# Mutating a minibinder against a MarR-family regulator

The target is a MarR-family DNA-binding transcriptional regulator from Bacteroidales, and the binder is a 68-residue, three-helix miniprotein. Nothing here is measured: every structure and outcome is a computed prediction.

Target: MESICRLKDLYKILYAYEKQFAEEAGITINEGALLCCLKDGKPKSANELCDFIGLSGSRVSRIIHTIEEKGYILREIGVFDKRQMIFTLTDAGKQKIREMREFNIDVNSLMDRLKSVAEE

Starting binder: SSKLASVLKELAKEFGGGNSRFGRIFFVIFFIFAQNSSKEDDEDEEEIAKFLVRVAKALKKLRRKERH

Backbone model:
């Protein structure tokens, strides 16, 4: 019962963190994670993005559509496989990544809760 | 990094992906550390991976209790 209460508190803190991030960044954590996948500057296919993020193909397609519509990524036809679409960051996408890292979001309370769960 | 991506893939698979209740926890944790890992070296990634494994172990125990 105590472990279930700690888990419930963790979900509450997680929900608060996700809401704060979305309000501050103007994108969801899912969208931010996909942008982070592209920050090494290497173009990536949708399959490579799915492999990195570990979300379903339909979920990743929605994320791609949203951040493409917001102007953060570009899609192009693959050089070596013309059936394959590849994605890269725009200048706006690179700037969004920098903005995400500058946000003063308090993660300490989430980390403390995670440590409590891991110790028990 | 490829090491953190590997750990994330394994954890996401184990908990049913980032849409699941427990998978979401790992997805958010990974995102927090992924934002910061570009400034850090392989030592920080290894420490994050060890931490994620400990959290996963604890959550497996809680998931079994929830099913009962």
């Amino acid at each position: 019962m105590e472990s279930i209460c700690r888990l419930k508190d963790l979900y509450k803190i997680l929900y608060a963190y996700e809401k704060q991030f979305a309000e501050e960044a103007g994108i969801t954590i899912n969208e931010g994670a996909l942008l982070c996948c592209l920050k090494d500057g290497k173009p990536k296919s949708a399959n490579e993005l799915c492999d990195f993020i570990g979300l379903s193909g339909s979920r990743v397609s929605r994320i791609i559509h949203t951040i493409e519509e917001k102007g953060y990524i570009l899609r192009e036809i693959g050089v070596f496989d013309k059936r394959q679409m590849i994605f890269t960051l725009t200048d706006a996408g690179k700037q969004k990544i920098r903005e995400m890292r500058e946000f003063n979001i308090d993660v300490n309370s989430l980390m403390d809760r995670l440590k409590s769960v891991a110790e028990e | 990094s490829s090491k953190l991506a590997s750990v994330l893939k394994e954890l996401a698979k184990e908990f049913g992906g980032g849409n699941s209740r427990f998978g979401r926890i790992f997805f958010v944790i990974f995102f927090i550390f992924a934002q910061n890992s570009s400034k850090e070296d392989d030592e920080d990634e290894e420490e994050i991976a060890k931490f994620l494994v400990r959290v996963a172990k604890a959550l497996k125990k809680l998931r079994r209790k929830e099913r009962h």

The binder's second helix forms most of the interface. Its I25, V28, F31 and I32 lie along a largely hydrophobic target surface that includes L14, Y17, F21 and I29, while its R24 pairs with target E18. From the first helix, K9 hydrogen-bonds to the backbone of target D51; from the third, F51 rests on target M111, L114 and K115. Each round mutates the parent, the best design so far.

## Round 1: I25L/F30V

Engineered into the parent, I25L/F30V is predicted to loosen binding. In the parent, I25 sits against target L10, Y11 and L14, and F30 against target F52. Reshaping one side chain and shrinking the other may spoil that fit, but the variant has no reliable pose to check.

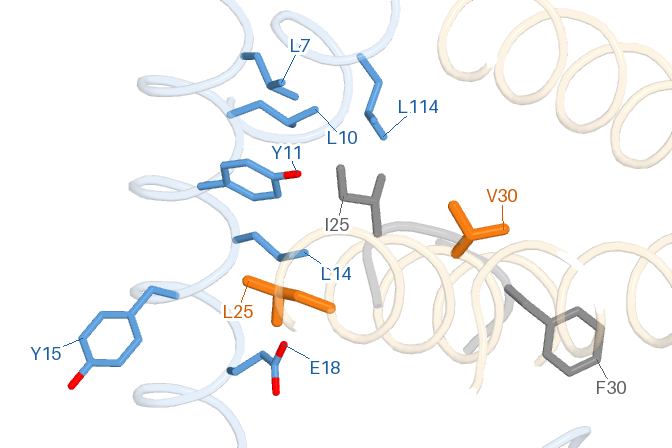
I25L/F30V laid onto the parent's pose near target L10, Y11 and L14, with old side chains gray, new ones orange and target residues blue. Only one of the repeated predictions is pictured each time, with dashes for its possible hydrogen bonds; some don't hold up in repeat predictions, and the text doesn't count them.

## Round 2: R21Y/F31M

R21Y/F31M is expected to make the binder much less potent. The parent's R21 leans on target Y11, and its F31 fits among target F21, I29, G32 and A33. Flexible methionine may replace that ring poorly, though no trustworthy pose emerges.

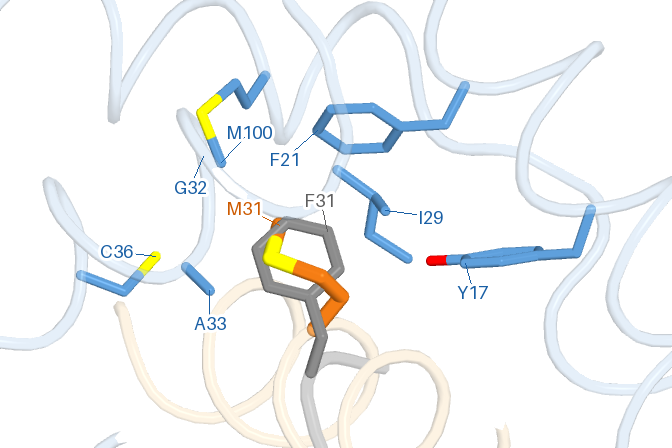
F31M among target F21, I29, G32 and A33.

## Round 3: A5F/R21E/K61E

The sequence containing A5F/R21E/K61E binds more loosely in the model. Of these binder positions, only 21 had steady contact, with target Y11. Both glutamates reverse a charge, but with the pose uncertain, the loss is unexplained.

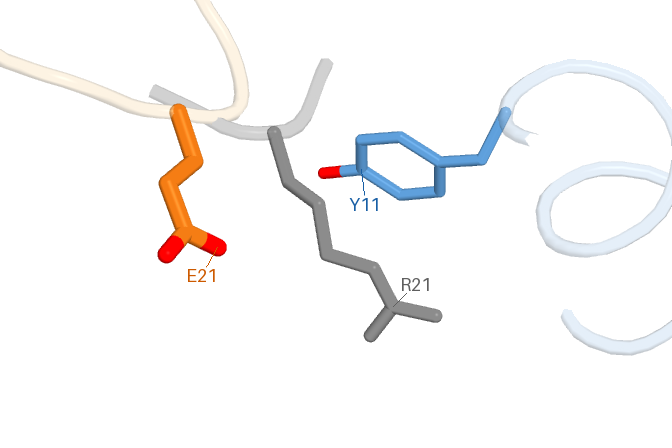
R21E beside target Y11.

## Round 4: R21V/A34P

The R21V/A34P variant is predicted to bind far less tightly than the parent, and cannot be placed reliably. Binder R21 touched target Y11, and the A34 backbone hydrogen-bonded to target K39. Proline, lacking an amide hydrogen, plausibly distorts this end of the second helix.

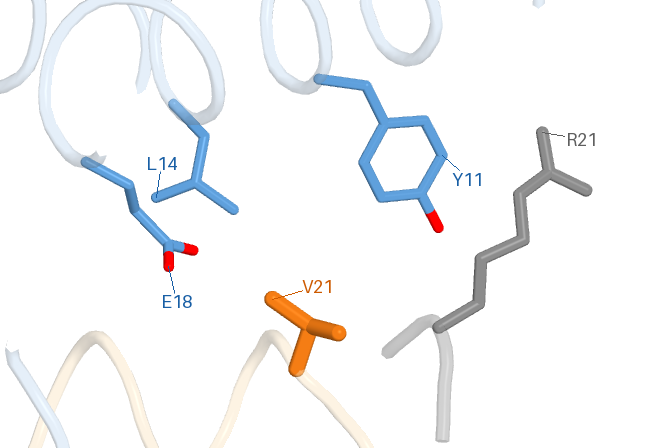
R21V laid onto the parent's pose near target Y11, L14 and E18.

## Round 5: F27L/Q35K/L62Y

With F27L/Q35K/L62Y, predicted affinity stays about level. Binder K35 gains hydrogen bonds around target M100 and N104, but L27 only grazes target N30, A33 and I53, which phenylalanine covered. Binder Y62 trades target S3 for I4. Gains and losses may cancel, and the starting design remains the parent.

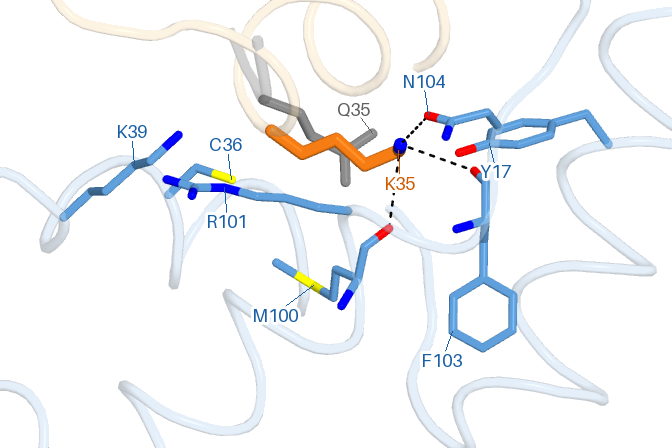
Q35K near target K39, M100, R101 and N104.

## Round 6: I32A/F51Y/K65S

Introducing I32A/F51Y/K65S loosens predicted binding sharply and leaves no dependable pose. Alanine probably cannot fill the space binder I32 occupied against target Y17 and V107, though the added hydroxyl at binder 51 and the change at peripheral K65 cannot be judged separately.

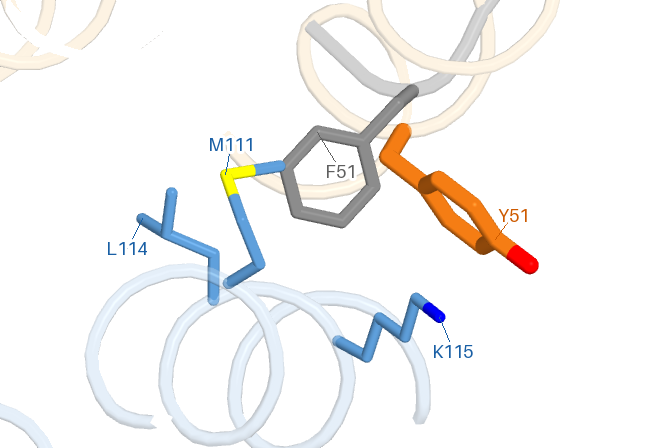
F51Y beside target M111, L114 and K115.

## Round 7: A12S/R21G/V55I

A12S/R21G/V55I should leave the binder about equally potent, according to the model. Binder S12 stays clear of the target, I55 merely brushes target A118, and G21 replaces packing on target Y11 with a backbone hydrogen bond. Arginine therefore seems dispensable at 21. The parent stands.

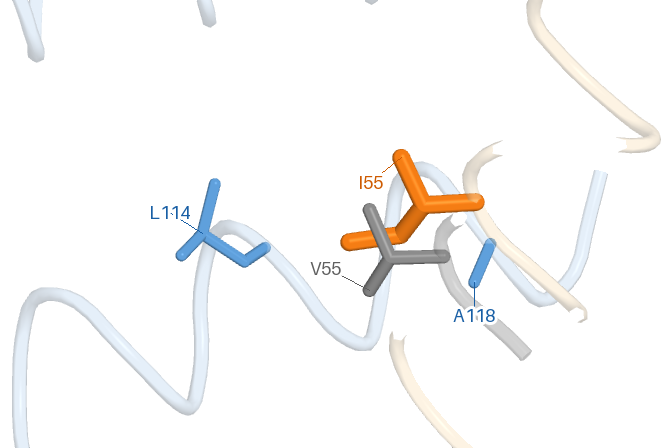
V55I near target L114 and A118.

## Round 8: N19E/F27W/L62A

The sequence containing N19E/F27W/L62A is predicted to bind far more loosely. In the parent, N19 hydrogen-bonds to target R59 and L62 touches target S3 and L7. Tryptophan may crowd the site between target N30 and I53, but without a reliable pose that is conjecture.

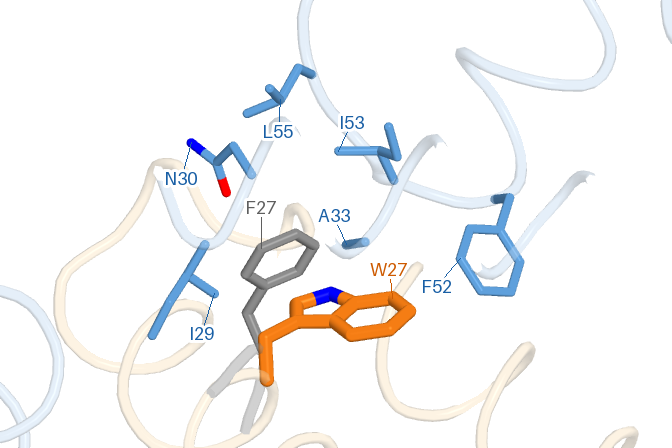
F27W among target N30, A33, I53 and L55.

## Round 9: A5F/R21E/F27R

The A5F/R21E/F27R variant is expected to bind more tightly, and becomes the parent. Binder R27 keeps phenylalanine's contact with target L55 and adds hydrogen bonds to target N30 and the I53 backbone, so its long stem and polar tip appear to suit this mixed site. Binder E21 hydrogen-bonds to target Y11, K9 engages more of target F52–G54, and F5 makes no steady contact. Round 3 shared A5F/R21E, which points toward F27R, although K61E clouds that comparison.

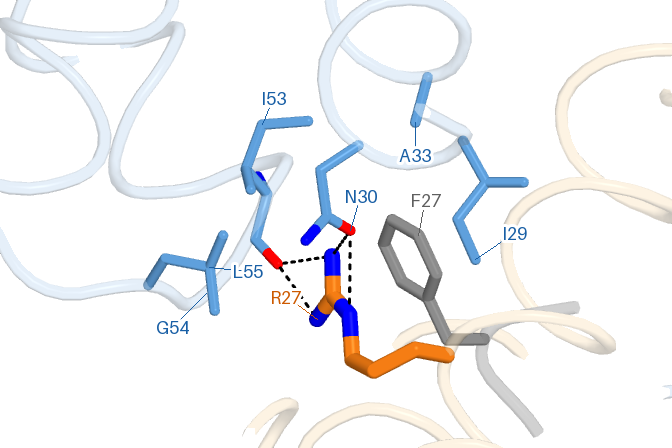
F27R beside target N30, I53 and L55.

## Round 10: Q35N/K65E

With Q35N/K65E, affinity is predicted to fall. The shorter N35 bonds to the backbone of target M100 but loses glutamine's hydrogen bonds to target Y17 and N104. Binder E65 leaves target I4, and K9 loses its bonds to the target's D51 and F52 backbone, which may also matter.

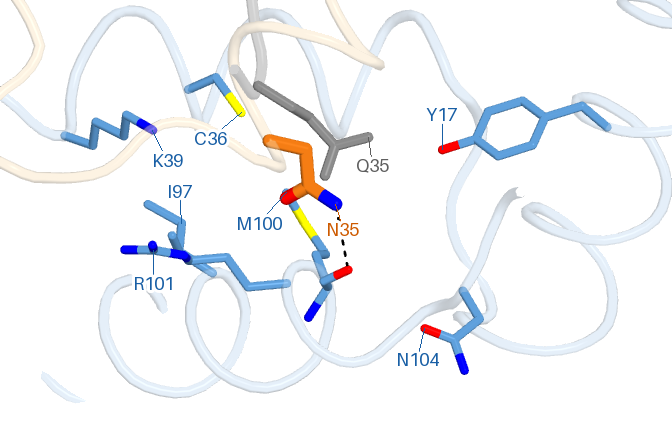
Q35N near target Y17, M100, R101 and N104.

## Round 11: F51Y/V55I

Built into the parent, F51Y/V55I tightens modelled binding and is carried forward. Binder Y51 adds target L114 to its contacts with K115 and A118, while I55 extends from target V117 to L114 and A118. The extra bulk probably seats the third helix better. Both mutations appeared earlier without a gain, so context seems important.

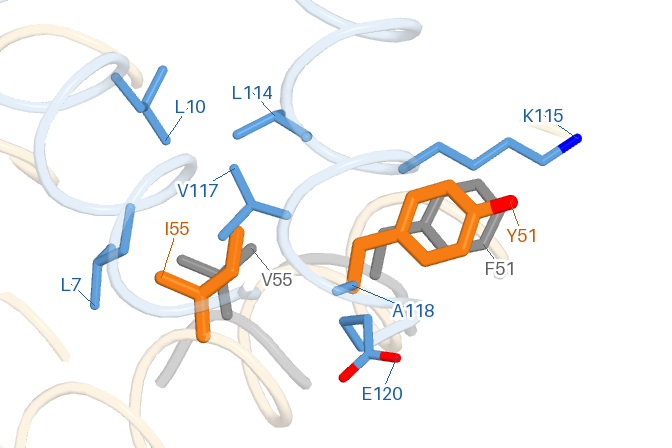
F51Y/V55I against target L114, K115, V117 and A118.

## Round 12: N36R/S37V/E40Q

N36R/S37V/E40Q is expected to leave potency much the same, and is not kept. Binder R36 still touches target V107 and gains a backbone hydrogen bond to target K39 as Q35 loses one. Binder V37 and Q40 contribute little contact, suggesting a tolerant loop.

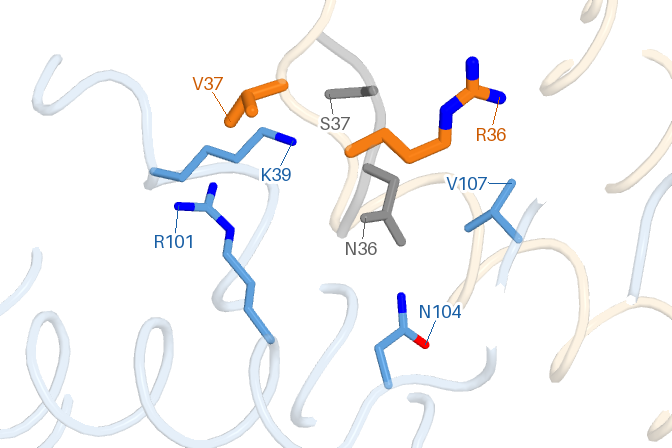
N36R/S37V near target K39, R101 and V107.

## Round 13: K13E/F30N/N36Q

The sequence containing K13E/F30N/N36Q binds more weakly in the prediction. Binder F30 lay against target A33 and F52, whereas small, polar asparagine scarcely reaches F52, and K9 again loses its backbone partners. These losses may outweigh E13 meeting target G54 and the Q36 backbone bonding to target K39.

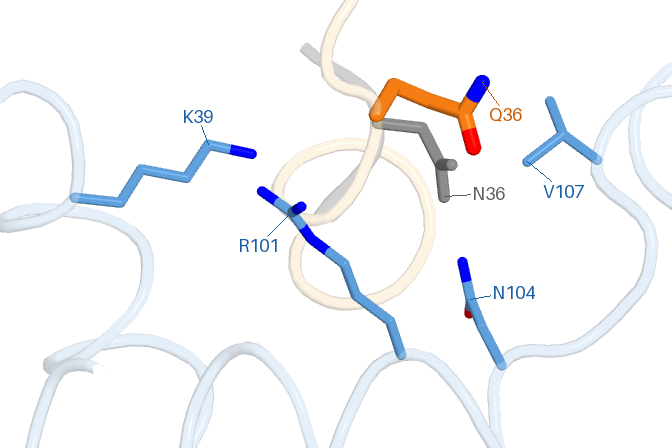
N36Q near target K39 and V107.

## Round 14: I25A/Q35N/I55A

The I25A/Q35N/I55A variant is expected to bind less tightly than the parent. Binder A25 still touches target Y11, and N35 exchanges bonds to target Y17 and N104 for the M100 backbone. Binder A55 gives up nearly all packing on target L114, V117 and A118, a plausible source of the loss.

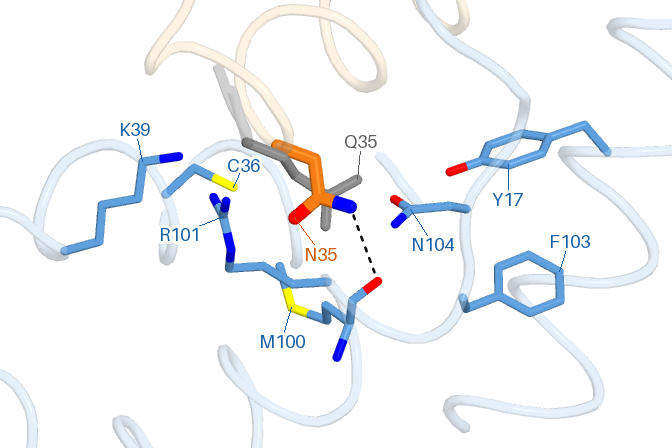
Q35N near target Y17, K39, M100 and N104.

## Round 15: Q35N/K65E

With Q35N/K65E on the present parent, predicted affinity hardly moves, and the pair is not kept. Unlike in round 10, binder N35 retains a hydrogen bond to target N104 and K65 has no steady contact to lose, which may explain the milder result.

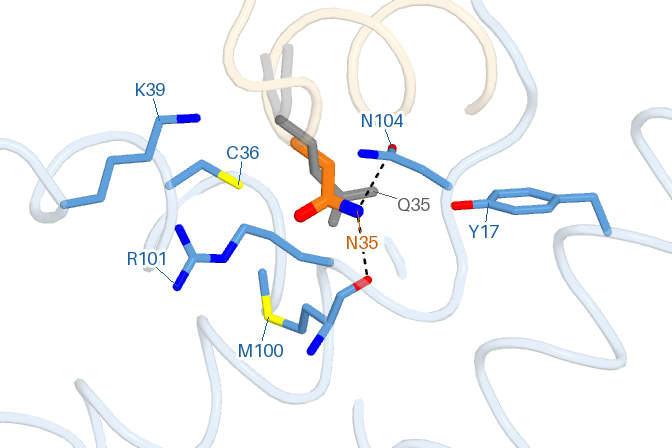
Q35N near target C36, M100 and N104.

## Round 16: Y51L/R54S/I55S

Engineered into the parent, Y51L/R54S/I55S is predicted to loosen binding. All three shorten side chains on the binder's third helix, whose packing on target L114, K115, V117 and A118 dwindles to glancing contacts. As in round 14, this patch appears to need bulk.

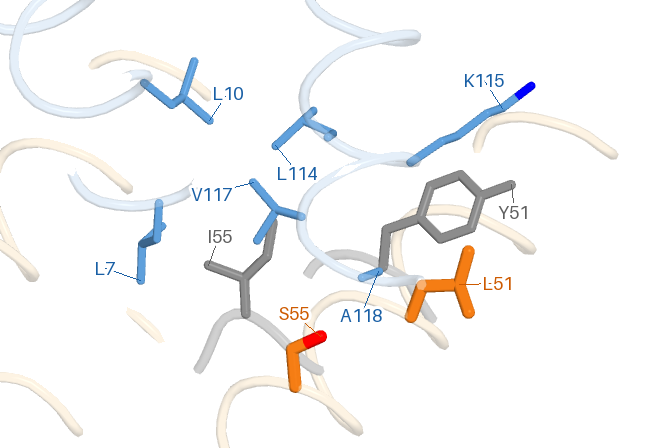
Y51L/I55S facing target L114, K115, V117 and A118.

## Round 17: V28T/Q35N/A58L

V28T/Q35N/A58L is expected to make the binder more potent, and becomes the parent. Where alanine only grazed target L7, binder L58 reaches target S3 and V117. Binder T28, shaped like valine, keeps target L14, Y17 and I29 but loses E18, and N35 again bonds to the target's M100 backbone. The leucine's reach is an attractive explanation, but no variant isolates it.

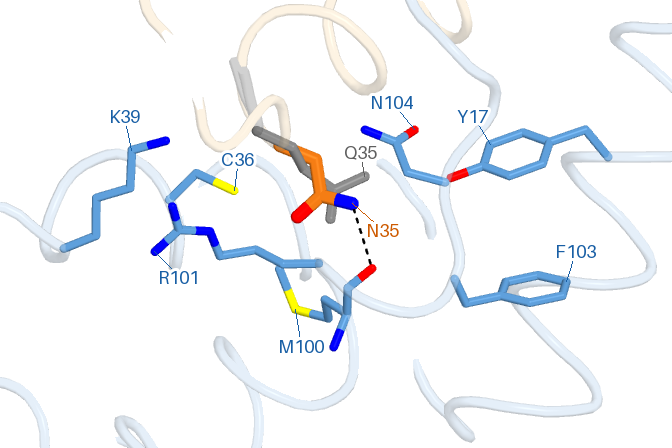
Q35N near target M100 and N104.

## Round 18: L8Y/A12R/K65E

The sequence containing L8Y/A12R/K65E is predicted to bind more loosely. All three binder positions gain contacts: Y8 with the backbone of target I53, R12 with target D51 and F52, and E65 with target S3. However, the pose shifts and binder K9 loses its bonds to the target's D51 and F52 backbone, so the newcomers may displace a better arrangement.

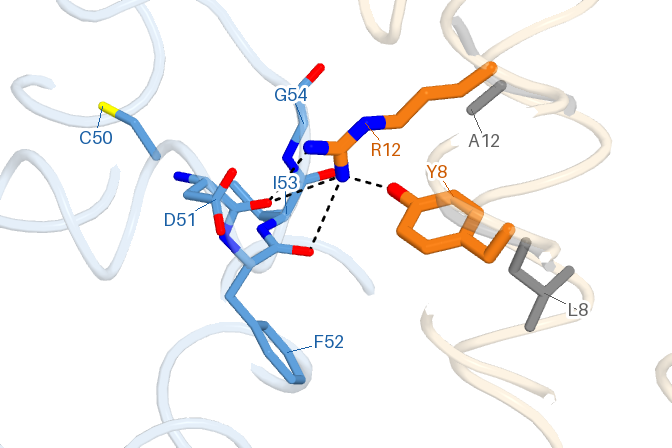
L8Y/A12R near target D51, F52 and I53, with the parent laid onto the new pose.

## The best design

The round 17 design, carrying A5F/R21E/F27R/V28T/Q35N/F51Y/V55I/A58L, is the best overall. It is predicted to bind far better than the start, with a confidently modelled interface.

Final binder: SSKLFSVLKELAKEFGGGNSEFGRIFRTIFFIFANNSSKEDDEDEEEIAKYLVRIAKLLKKLRRKERH

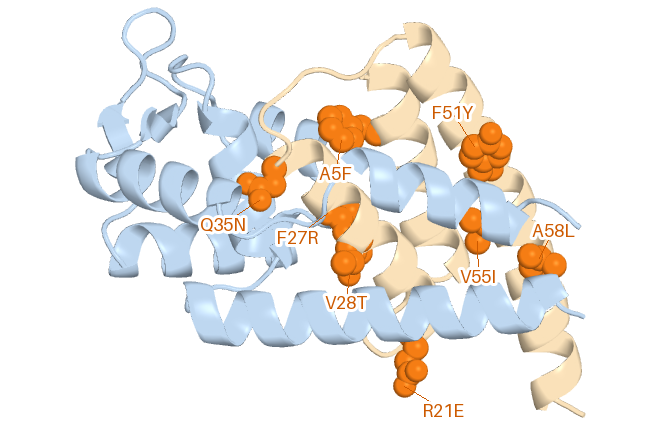
The final complex, with the target pale blue, the binder pale orange and side chains that differ from the start as orange spheres.

## What this target wants

The predictions favor a hydrophobic second helix on the binder: aromatics at 30 and 31 against target F52 and F21, isoleucines at 25 and 32 against target L14 and Y17, and valine or threonine at 28. Polar partners border this core, with binder E21 at target Y11, R24 at target E18, R27 at target N30 and the I53 backbone, and an amide at binder 35 near target M100 and N104. On the third helix they favor bulky Y51, I55 and L58 over target L114, V117 and A118.

They disfavor shrinking those packing residues, proline at binder 34 and tryptophan at 27, although each was tried only alongside other mutations. They also favor keeping binder K9 bonded to the backbone of target D51 and F52: every variant seen to lose those bonds fares worse, even when it gains contacts nearby.